# Fitting a minibinder to a WhiB family regulator

How do you hold on to a protein surface where oily side chains lie among charged and polar ones? Covering the oily parts pays, but stripping water from a charge costs energy unless you offer it a partner. That is the problem posed by our target, a WhiB family transcriptional regulator from Bifidobacterium.

Here is the target: MGIKRASCAELEKRNPHIADVLWHQAEEGGRRSPKAVDLAIMICMSCPLRMECLADSIANVFDDESIYGGMGRRERQTIAGIMENDGVHARRRDGVDPDKRRLAALEWLRAHRPIVDQVTSMRREYWREDYRKRKARARQAEPVSA

And here is our starting binder, 64 residues in three helices: MIDDVLDAVADEVEESSPDPASQLAFLERHLARYFDENAGKLSPREREDIASLIVFFNELVSRQ

Modelled complex:
């Protein structure tokens, strides 16, 4: 016994369909559900491997829209840019071992938890606001009925 | 569809504690209640998805 699994990997093993809906894609060919995204973020915030997952995604420069460590692609780009301003160049691939880049990112993330949490919280508020806007537009589009 | 289930419980979760562990416990309880009240209306896929989430959240809460 020695290897912890990410919370999303545990759910994926149990039910690949619902894990795909939460972290990758809500519907075939459709946009992600804001509620599914928010749930995935909430689960990642409790994940024992949150920072490892995030560091791995930054070091390997994952550019898809999946959620890693509670962050979508835009948030991952933001946090990677912030650490680069501090001198941690985790996305730089020229000549540097990916494992060394991942470790450097991981150390930075653990040392800057408040920044990571702030970026994650802003993402959750964005999706909650988007949901409210969609509901408001749907109510305005409905005809007044008797 | 799982979106409809998440909609049914989402407002209750947002009003709960900001603590993620407490939100997961709250979500597990509301999903379990939803499942008990609506099992006959759910498709086999929906039942499997919801049951998986309930077990999964229960395990996560137990590790807190």
């Amino acid at each position: 016994m020695g290897i912890k699994r990410a919370s999303c990997a545990e759910l994926e093993k149990r039910n690949p369909h619902i894990a795909d809906v939460l972290w990758h894609q809500a519907e075939e060919g459709g946009r992600r559900s804001p509620k599914a995204v928010d749930l995935a973020i909430m689960i990642c915030m409790s994940c024992p491997l949150r920072m490892e997952c995030l560091a791995d995604s930054i070091a390997n420069v994952f550019d898809d829209e999946s959620i890693y460590g509670g962050m979508g692609r835009r948030e991952r780009q933001t946090i990677a840019g912030i650490m680069e301003n501090d001198g941690v160049h985790a996305r730089r691939r020229d000549g540097v071992d990916p494992d060394k880049r991942r470790l450097a990112a991981l150390e930075w993330l653990r040392a800057h938890r408040p920044i990571v949490d702030q970026v994650t919280s802003m993402r959750r508020e964005y999706w909650r606001e988007d949901y409210r806007k969609r509901k408001a537009r749907a109510r305005q589009a409905e005809p007044v009925s008797a | 569809m799982i979106d409809d289930v998440l909609d049914a419980v989402a407002d209750e979760v947002e009003e709960s504690s900001p603590d993620p562990a407490s939100q997961l416990a709250f979500l597990e309880r509301h999903l379990a209640r939803y499942f008990d009240e609506n099992a006959g209306k759910l498709s086999p896929r929906e039942r499997e998805d919801i049951a998986s989430l309930i077990v999964f959240f229960n395990e996560l809460v137990s590790r807190q």

Every structure and binding outcome here is a computer's prediction, not a measurement. We compare each variant with the incumbent, the best design so far. Replacements are always in the binder, and the residues they touch belong to the target.

## Leu6→Trp + Asp49→Leu

Leu6, in helix 1, rests against Lys35, Ala36 and Leu39. Asp49, in helix 3, hydrogen-bonds to Asn15 and His17 and touches Ile18.

Modelled against the target, this variant loses affinity. No reliable pose emerges, so we can only infer why: tryptophan may be too bulky, and leucine's side chain cannot hydrogen-bond.

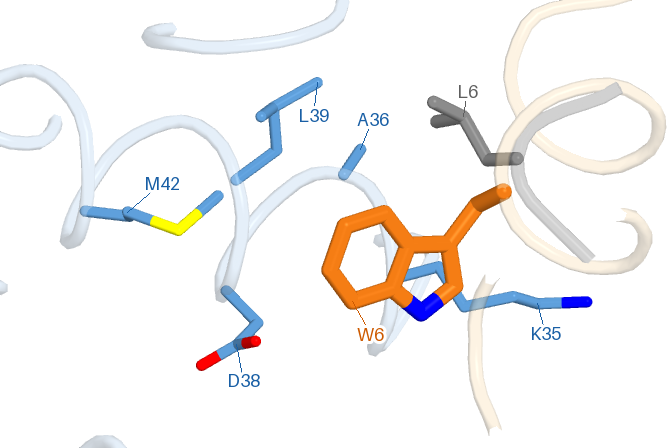
Leu6→Trp near target Lys35, Ala36 and Leu39, with the old side chain gray, the new one orange and target residues blue. Each close-up shows one of several predicted models, with close polar atoms joined by dashes; only those that persist from model to model count as bonds in the text.

## Asp49→Glu + Val55→Leu

Now Asp49 keeps its charge but lengthens, while Val55, which lies against Arg14, also grows.

Predicted affinity is compromised. Glu49 only grazes Asn15 and Ile18, its hydrogen bonds gone, and Leu55 hardly reaches Arg14. Perhaps position 49 needs the right reach as well as the right charge.

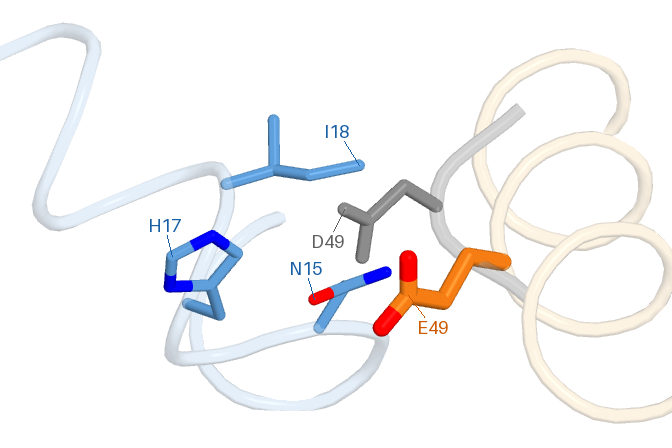
Asp49→Glu beside target Asn15, His17 and Ile18.

## Ile2→Ser + Leu53→Arg

Ile2, in helix 1, touches Ile18, and Leu53, in helix 3, covers Leu11 and Ile18.

The predicted outcome is a large loss of affinity, with no dependable pose. Both replacements take hydrocarbon away from the same oily patch, and arginine probably pushes a charge into it.

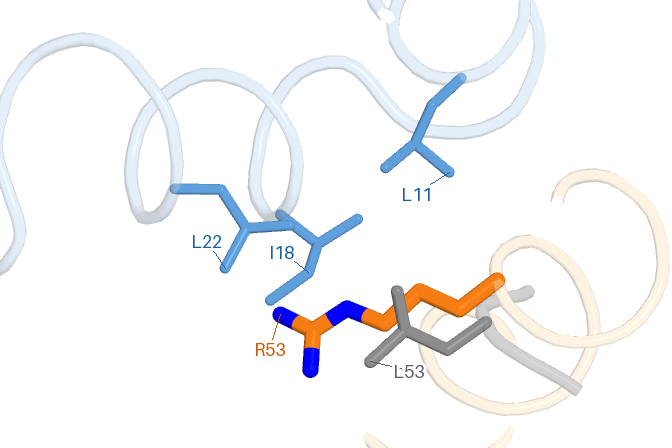
Leu53→Arg, laid onto the earlier design's pose, near target Leu11, Ile18 and Leu22.

## Ala21→Lys + Asp49→Pro

Ala21, in helix 2, has no lasting target contact. Asp49 is again our link to Asn15 and His17.

The model suggests affinity far lower than before, and it cannot place the binder with confidence. Proline is the natural suspect, since it removes those hydrogen bonds and tends to disrupt helices.

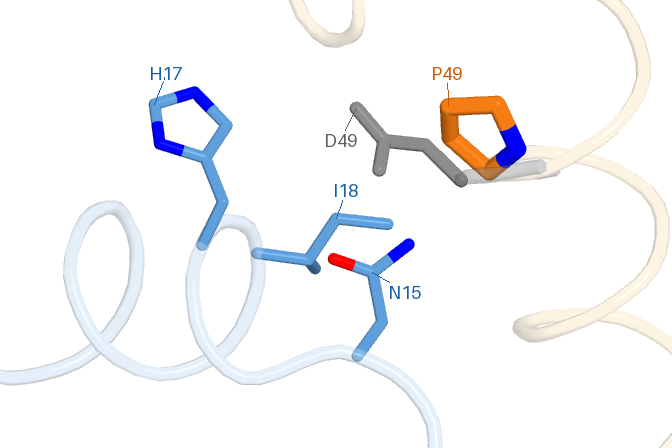
Asp49→Pro beside target Asn15, His17 and Ile18.

## Arg45→Phe + Phe56→Trp

Both positions are in helix 3. Arg45 leans on His17, and Phe56 sits among Ser7, Leu11 and Ile43.

This variant is predicted to lower affinity, and its pose is uncertain. Tryptophan's double ring may overfill the space, though we cannot separate its effect from that of Phe45.

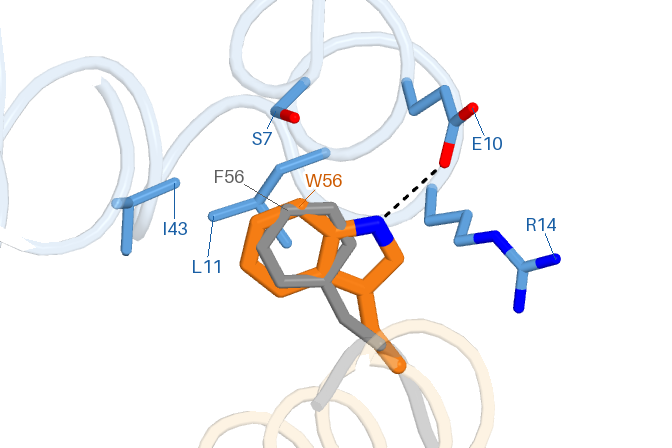
Phe56→Trp among target Ser7, Leu11 and Ile43.

## Phe57→Trp + Glu59→Met

Further along that helix, Phe57 contacts Leu39 and Ile43, and Glu59 forms a salt bridge with Arg14.

Against the target, the calculation shows a loss in affinity and no trustworthy pose. Crowding at 57, the missing charge at 59, or both could be responsible.

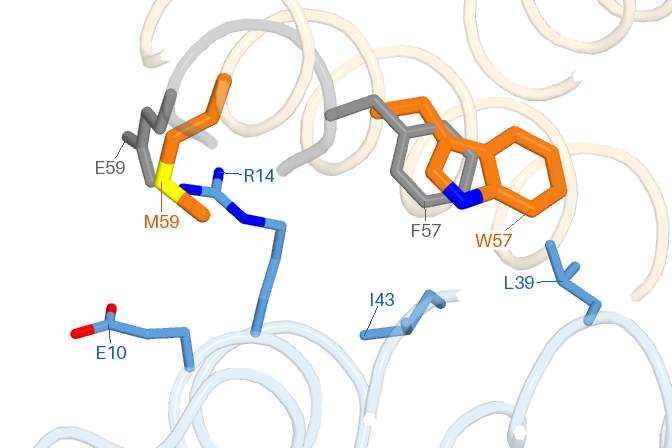
Phe57→Trp + Glu59→Met near target Arg14, Leu39 and Ile43.

## Asp49→His + Phe56→Trp

Here we alter both the hydrogen bonds to Asn15 and His17 and the ring lying against Leu11 and Ile43.

Predicted affinity is severely compromised, again without a settled pose. Both Trp56 variants have now lost ground, as has every replacement of Asp49, but each came with a companion, so blame remains shared.

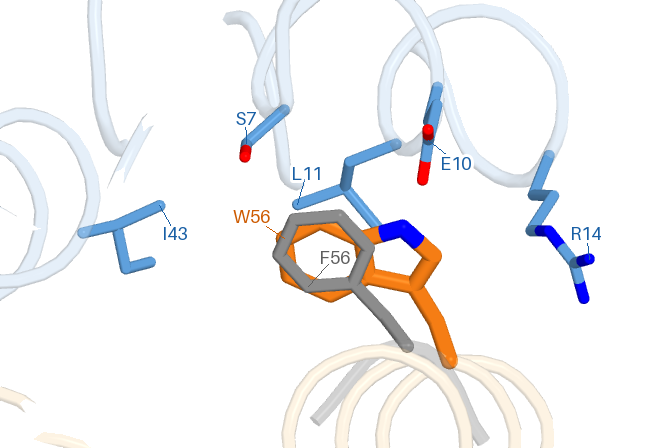
Phe56→Trp with target Ser7, Glu10, Leu11, Arg14 and Ile43.

## Leu53→Met + Phe56→Tyr

Leu53 covers Leu11 and Ile18, and Phe56, a turn away, also meets Leu11, along with Ser7 and Ile43.

The prediction is essentially no change in affinity. Met53 keeps only Ile18. Tyr56 gives up Ile43, but touches Glu10 and hydrogen-bonds to the backbone of Ser7. Gains and losses may cancel, and the incumbent stays.

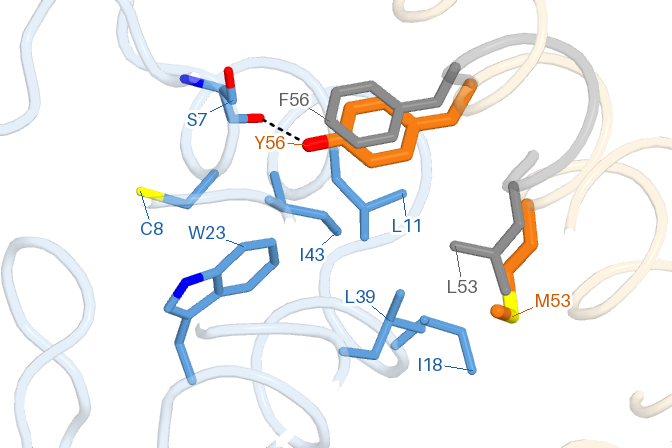
Leu53→Met + Phe56→Tyr near target Ser7, Leu11, Ile18 and Ile43.

## Glu14→Gln + Phe56→Leu

Glu14, in helix 1, just brushes Arg128. Phe56 still occupies its niche by Ser7, Leu11 and Ile43.

The model leaves affinity about where it was, so we keep the starting design. Gln14 settles against Arg128, and Leu56 retains Leu11 and Ile43. Apparently position 56 can manage without an aromatic ring.

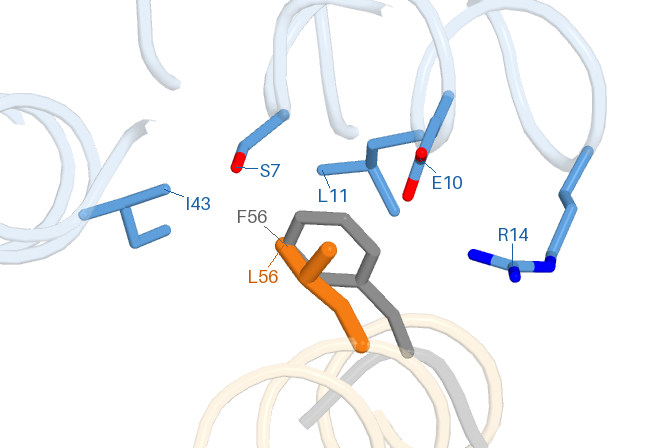
Phe56→Leu among target Ser7, Leu11 and Ile43.

## Asp3→Ile + Arg45→Gln

Asp3, in helix 1, hydrogen-bonds to Ser33 but sits close to another negative charge, Glu27. Arg45 rests on His17.

This variant is predicted to enhance affinity greatly, and it becomes the incumbent. Ile3 lies against Glu28, Arg31 and Ser33, while Gln45 keeps His17. Nearby, the binder's Ile2 gains a backbone hydrogen bond to Glu28, Asp4 pairs with Arg31, and Asp7 takes over Ser33. Relieving the repulsion plausibly lets helix 1 settle onto this target loop, though Gln45 may contribute.

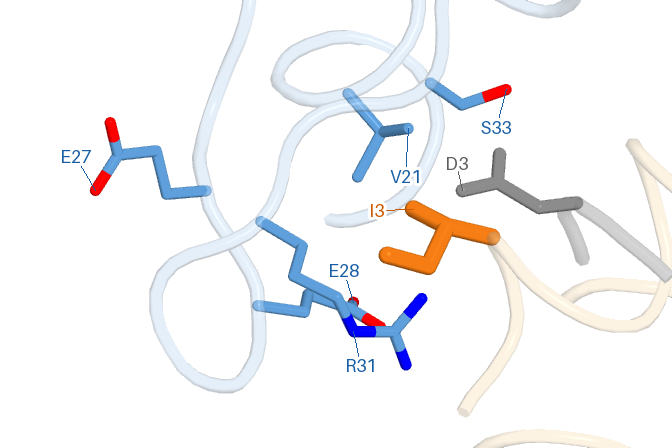
Asp3→Ile near target Glu27, Glu28, Arg31 and Ser33.

## Glu14→Gln + Leu27→Val

In this incumbent, Glu14 has no persistent contact, and Leu27, in helix 2, only skims Leu39.

Modelled against the target, the pair gains affinity, and we carry both forward. Gln14 meets Arg128 and Tyr131, and Val27 meets Met42. The binder's Leu6 and Ala10 close onto Leu39, although Asp11 loses its bonds to Tyr131 and Lys135. Gln14 brought no net gain alongside Leu56, so the benefit may depend on Val27 or the new background.

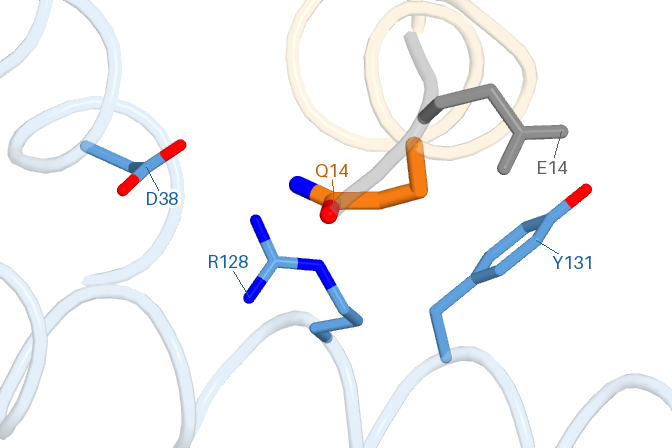
Glu14→Gln, with the old binder laid onto the new pose, near target Asp38, Arg128 and Tyr131.

## Asp7→Asn + Val27→Leu

Asp7 supplies the hydrogen bond to Ser33, and Val27 touches Met42.

Predicted affinity is badly compromised. Asn7 leaves Ser33 for Lys35, Leu27 returns to Leu39, and the binder's Ile2 and Ile3 lose their backbone bonds to Glu28. The drop exceeds the gain that came with Val27, hinting that the acid at 7 helps secure the loop.

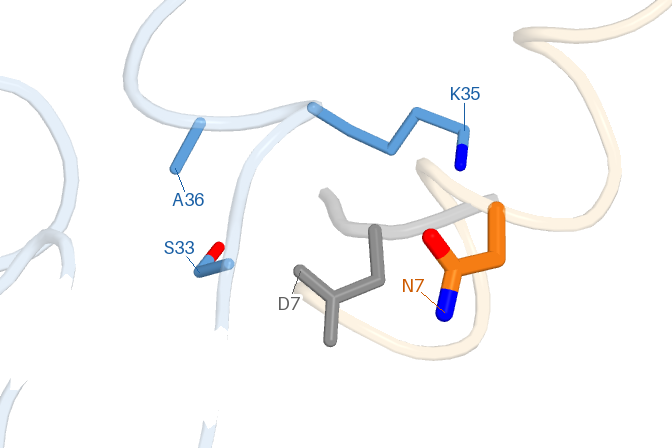
Asp7→Asn near target Ser33, Lys35 and Ala36.

## Ile2→Asp + Phe56→Gln

Ile2 touches Ile18 and Glu28, and Phe56 contacts Ser7, Glu10, Leu11 and Ile43.

The predicted outcome is a steep loss of affinity, with no convincing pose. Two hydrophobic contacts turn polar at once, and Asp2 would probably repel Glu28 as well.

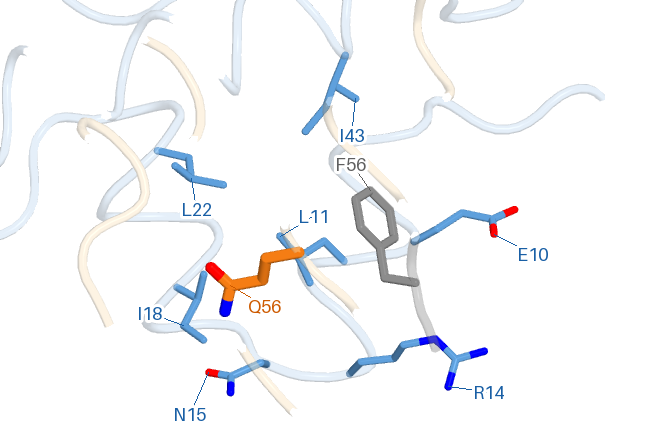
Phe56→Gln, laid onto the earlier design's pose, near target Leu11, Ile18 and Ile43.

## Gln23→Asn + Gln64→Arg

Gln23, in helix 2, lies on Met42 and hydrogen-bonds to Arg124. Gln64, at the binder's tail, grazes Ser46.

The model puts affinity far below the incumbent's. Asn23 keeps Met42 but loses Arg124, Arg64 still only grazes Ser46, and the distant backbone bonds to Glu28 disappear. Asparagine may be too short, though that alone hardly explains so large a drop.

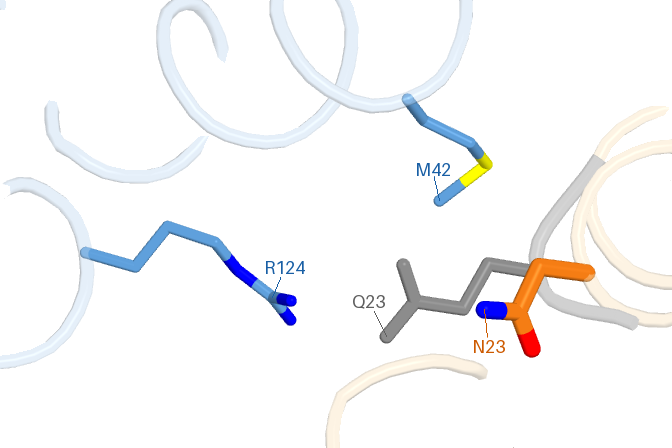
Gln23→Asn beside target Met42 and Arg124.

## Gln14→Leu + Glu15→Asp

In helix 1, Gln14 touches Arg128 and Tyr131. Glu15 rests on Tyr131, hydrogen-bonds to it, and pairs with Lys135.

This variant is expected to lower affinity. Leu14 keeps Arg128 and Asp15 keeps Lys135, but both let go of Tyr131. That tyrosine seems to favor longer polar neighbors.

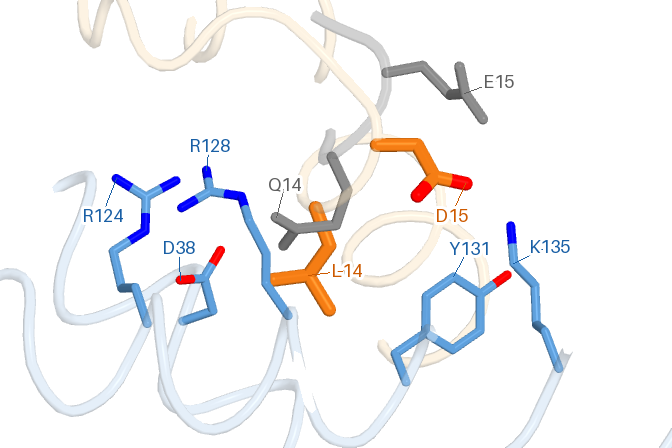
Gln14→Leu + Glu15→Asp near target Arg128, Tyr131 and Lys135.

## Ile3→Arg + Asp7→Ser

Ile3 lies along Glu28, Arg31 and Ser33, and Asp7 hydrogen-bonds to that same serine.

Against the target, we compute a large loss in affinity. Arg3 makes only glancing contact with the loop, Ser7 of the binder turns to Lys35, and the backbone bonds to Glu28 vanish. Arg3 may be repelled by Arg31, and once again losing the acid at 7 accompanies a loosened loop.

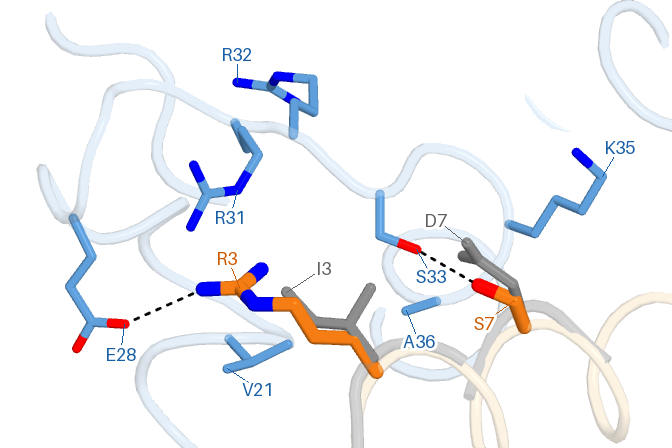
Ile3→Arg + Asp7→Ser near target Glu28, Arg31, Ser33 and Lys35.

## Ala21→Lys + Glu59→Arg

Ala21 now brushes Ser46. Glu59 pairs with Arg14 but also sits near the like-charged Glu10.

Predicted affinity is about unaltered, and the incumbent stays. Lys21 finds no stable partner, and Arg59 trades repulsion from Glu10 for repulsion from Arg14. The salt bridge looks dispensable, which in hindsight points toward Pro49 and Trp57 in the earlier pairs.

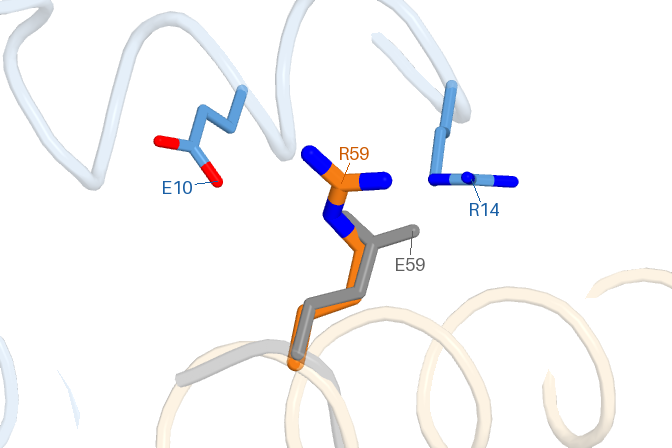
Glu59→Arg near target Glu10 and Arg14.

## Asp7→Glu + Leu60→Val

Asp7 holds Ser33, while Leu60, in helix 3, contacts Ile43.

The predicted outcome is a gain of affinity, and this becomes our incumbent. Glu7 keeps the Ser33 hydrogen bond, adds a salt bridge to Arg31 and lies against Lys35. The binder's Ile3 also reaches Val21. Val60 loses its target contact, so the longer acid is the likelier source, though neither replacement is tested alone.

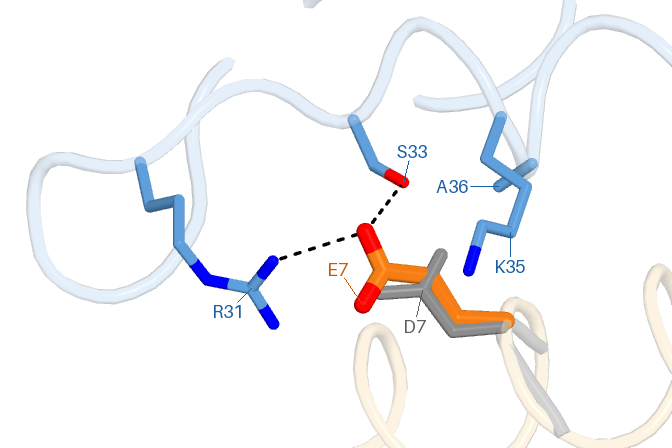
Asp7→Glu among target Arg31, Ser33 and Lys35.

## Ile2→Glu + Gln64→Met

Ile2 covers Ile18 and bonds through its backbone to Glu28. Gln64 scarcely reaches Ser46.

The model suggests affinity much lower than before, and the pose shifts. Glu2 has no lasting contact, the binder's Ile3 loses Val21 and its backbone bond to Glu28, and Met64 remains marginal. An acid probably suits neither oily Ile18 nor negative Glu28.

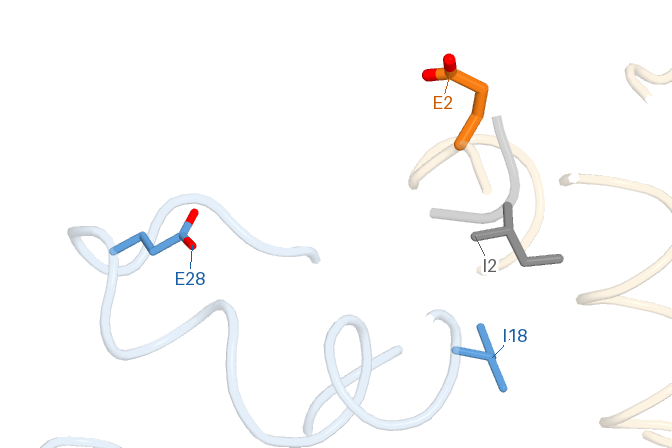
Ile2→Glu near target Ile18 and Glu28.

## What this target asks of a binder

The best design overall carries Asp3→Ile + Asp7→Glu + Glu14→Gln + Leu27→Val + Arg45→Gln + Leu60→Val. Its modelled interface is confident, and its predicted affinity is far above that of the start.

Its sequence is: MIIDVLEAVADEVQESSPDPASQLAFVERHLARYFDENAGKLSPQEREDIASLIVFFNEVVSRQ

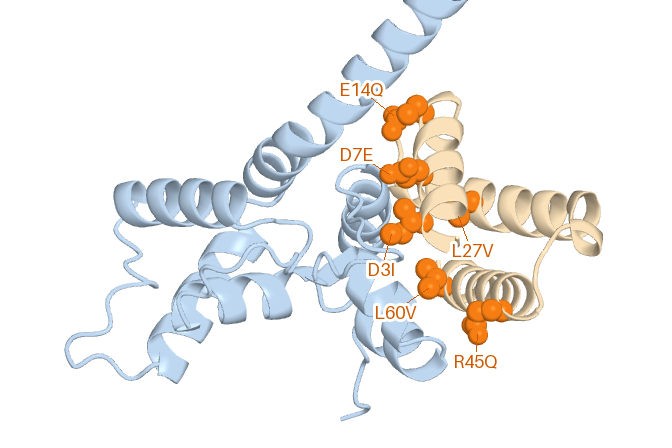
The final complex, with the target pale blue, the binder pale orange and the side chains that differ from the start as orange spheres.

Remembering that every replacement came paired with another, what do the predictions favor? Along the target loop from Glu28 to Ser33, they favor isoleucine at binder position 3, backbone hydrogen bonds to Glu28, and an acid at 7, preferably glutamate, which reaches both Arg31 and Ser33.

Over the target's Leu11, Ile18 and Ile43, they favor moderately sized hydrophobic residues at binder positions 2, 53, 56 and 57. Methionine at 53 and tyrosine or leucine at 56 appear tolerated. The binder's Leu6, Ala10 and Val27 extend that cover to Leu39 and Met42.

Around the edges, they favor polar side chains of the right length: the binder's Asp49 for Asn15, Gln23 for Arg124, and Gln14 and Glu15 for Tyr131. The charge at 59 seems to matter little.

They argue against tryptophan at 6, 56 or 57, proline at 49, a charge at 3, and a neutral residue at 7. They also discourage serine or an acid at 2, arginine at 53 and glutamine at 56, all of which put polar groups where this target offers hydrocarbon.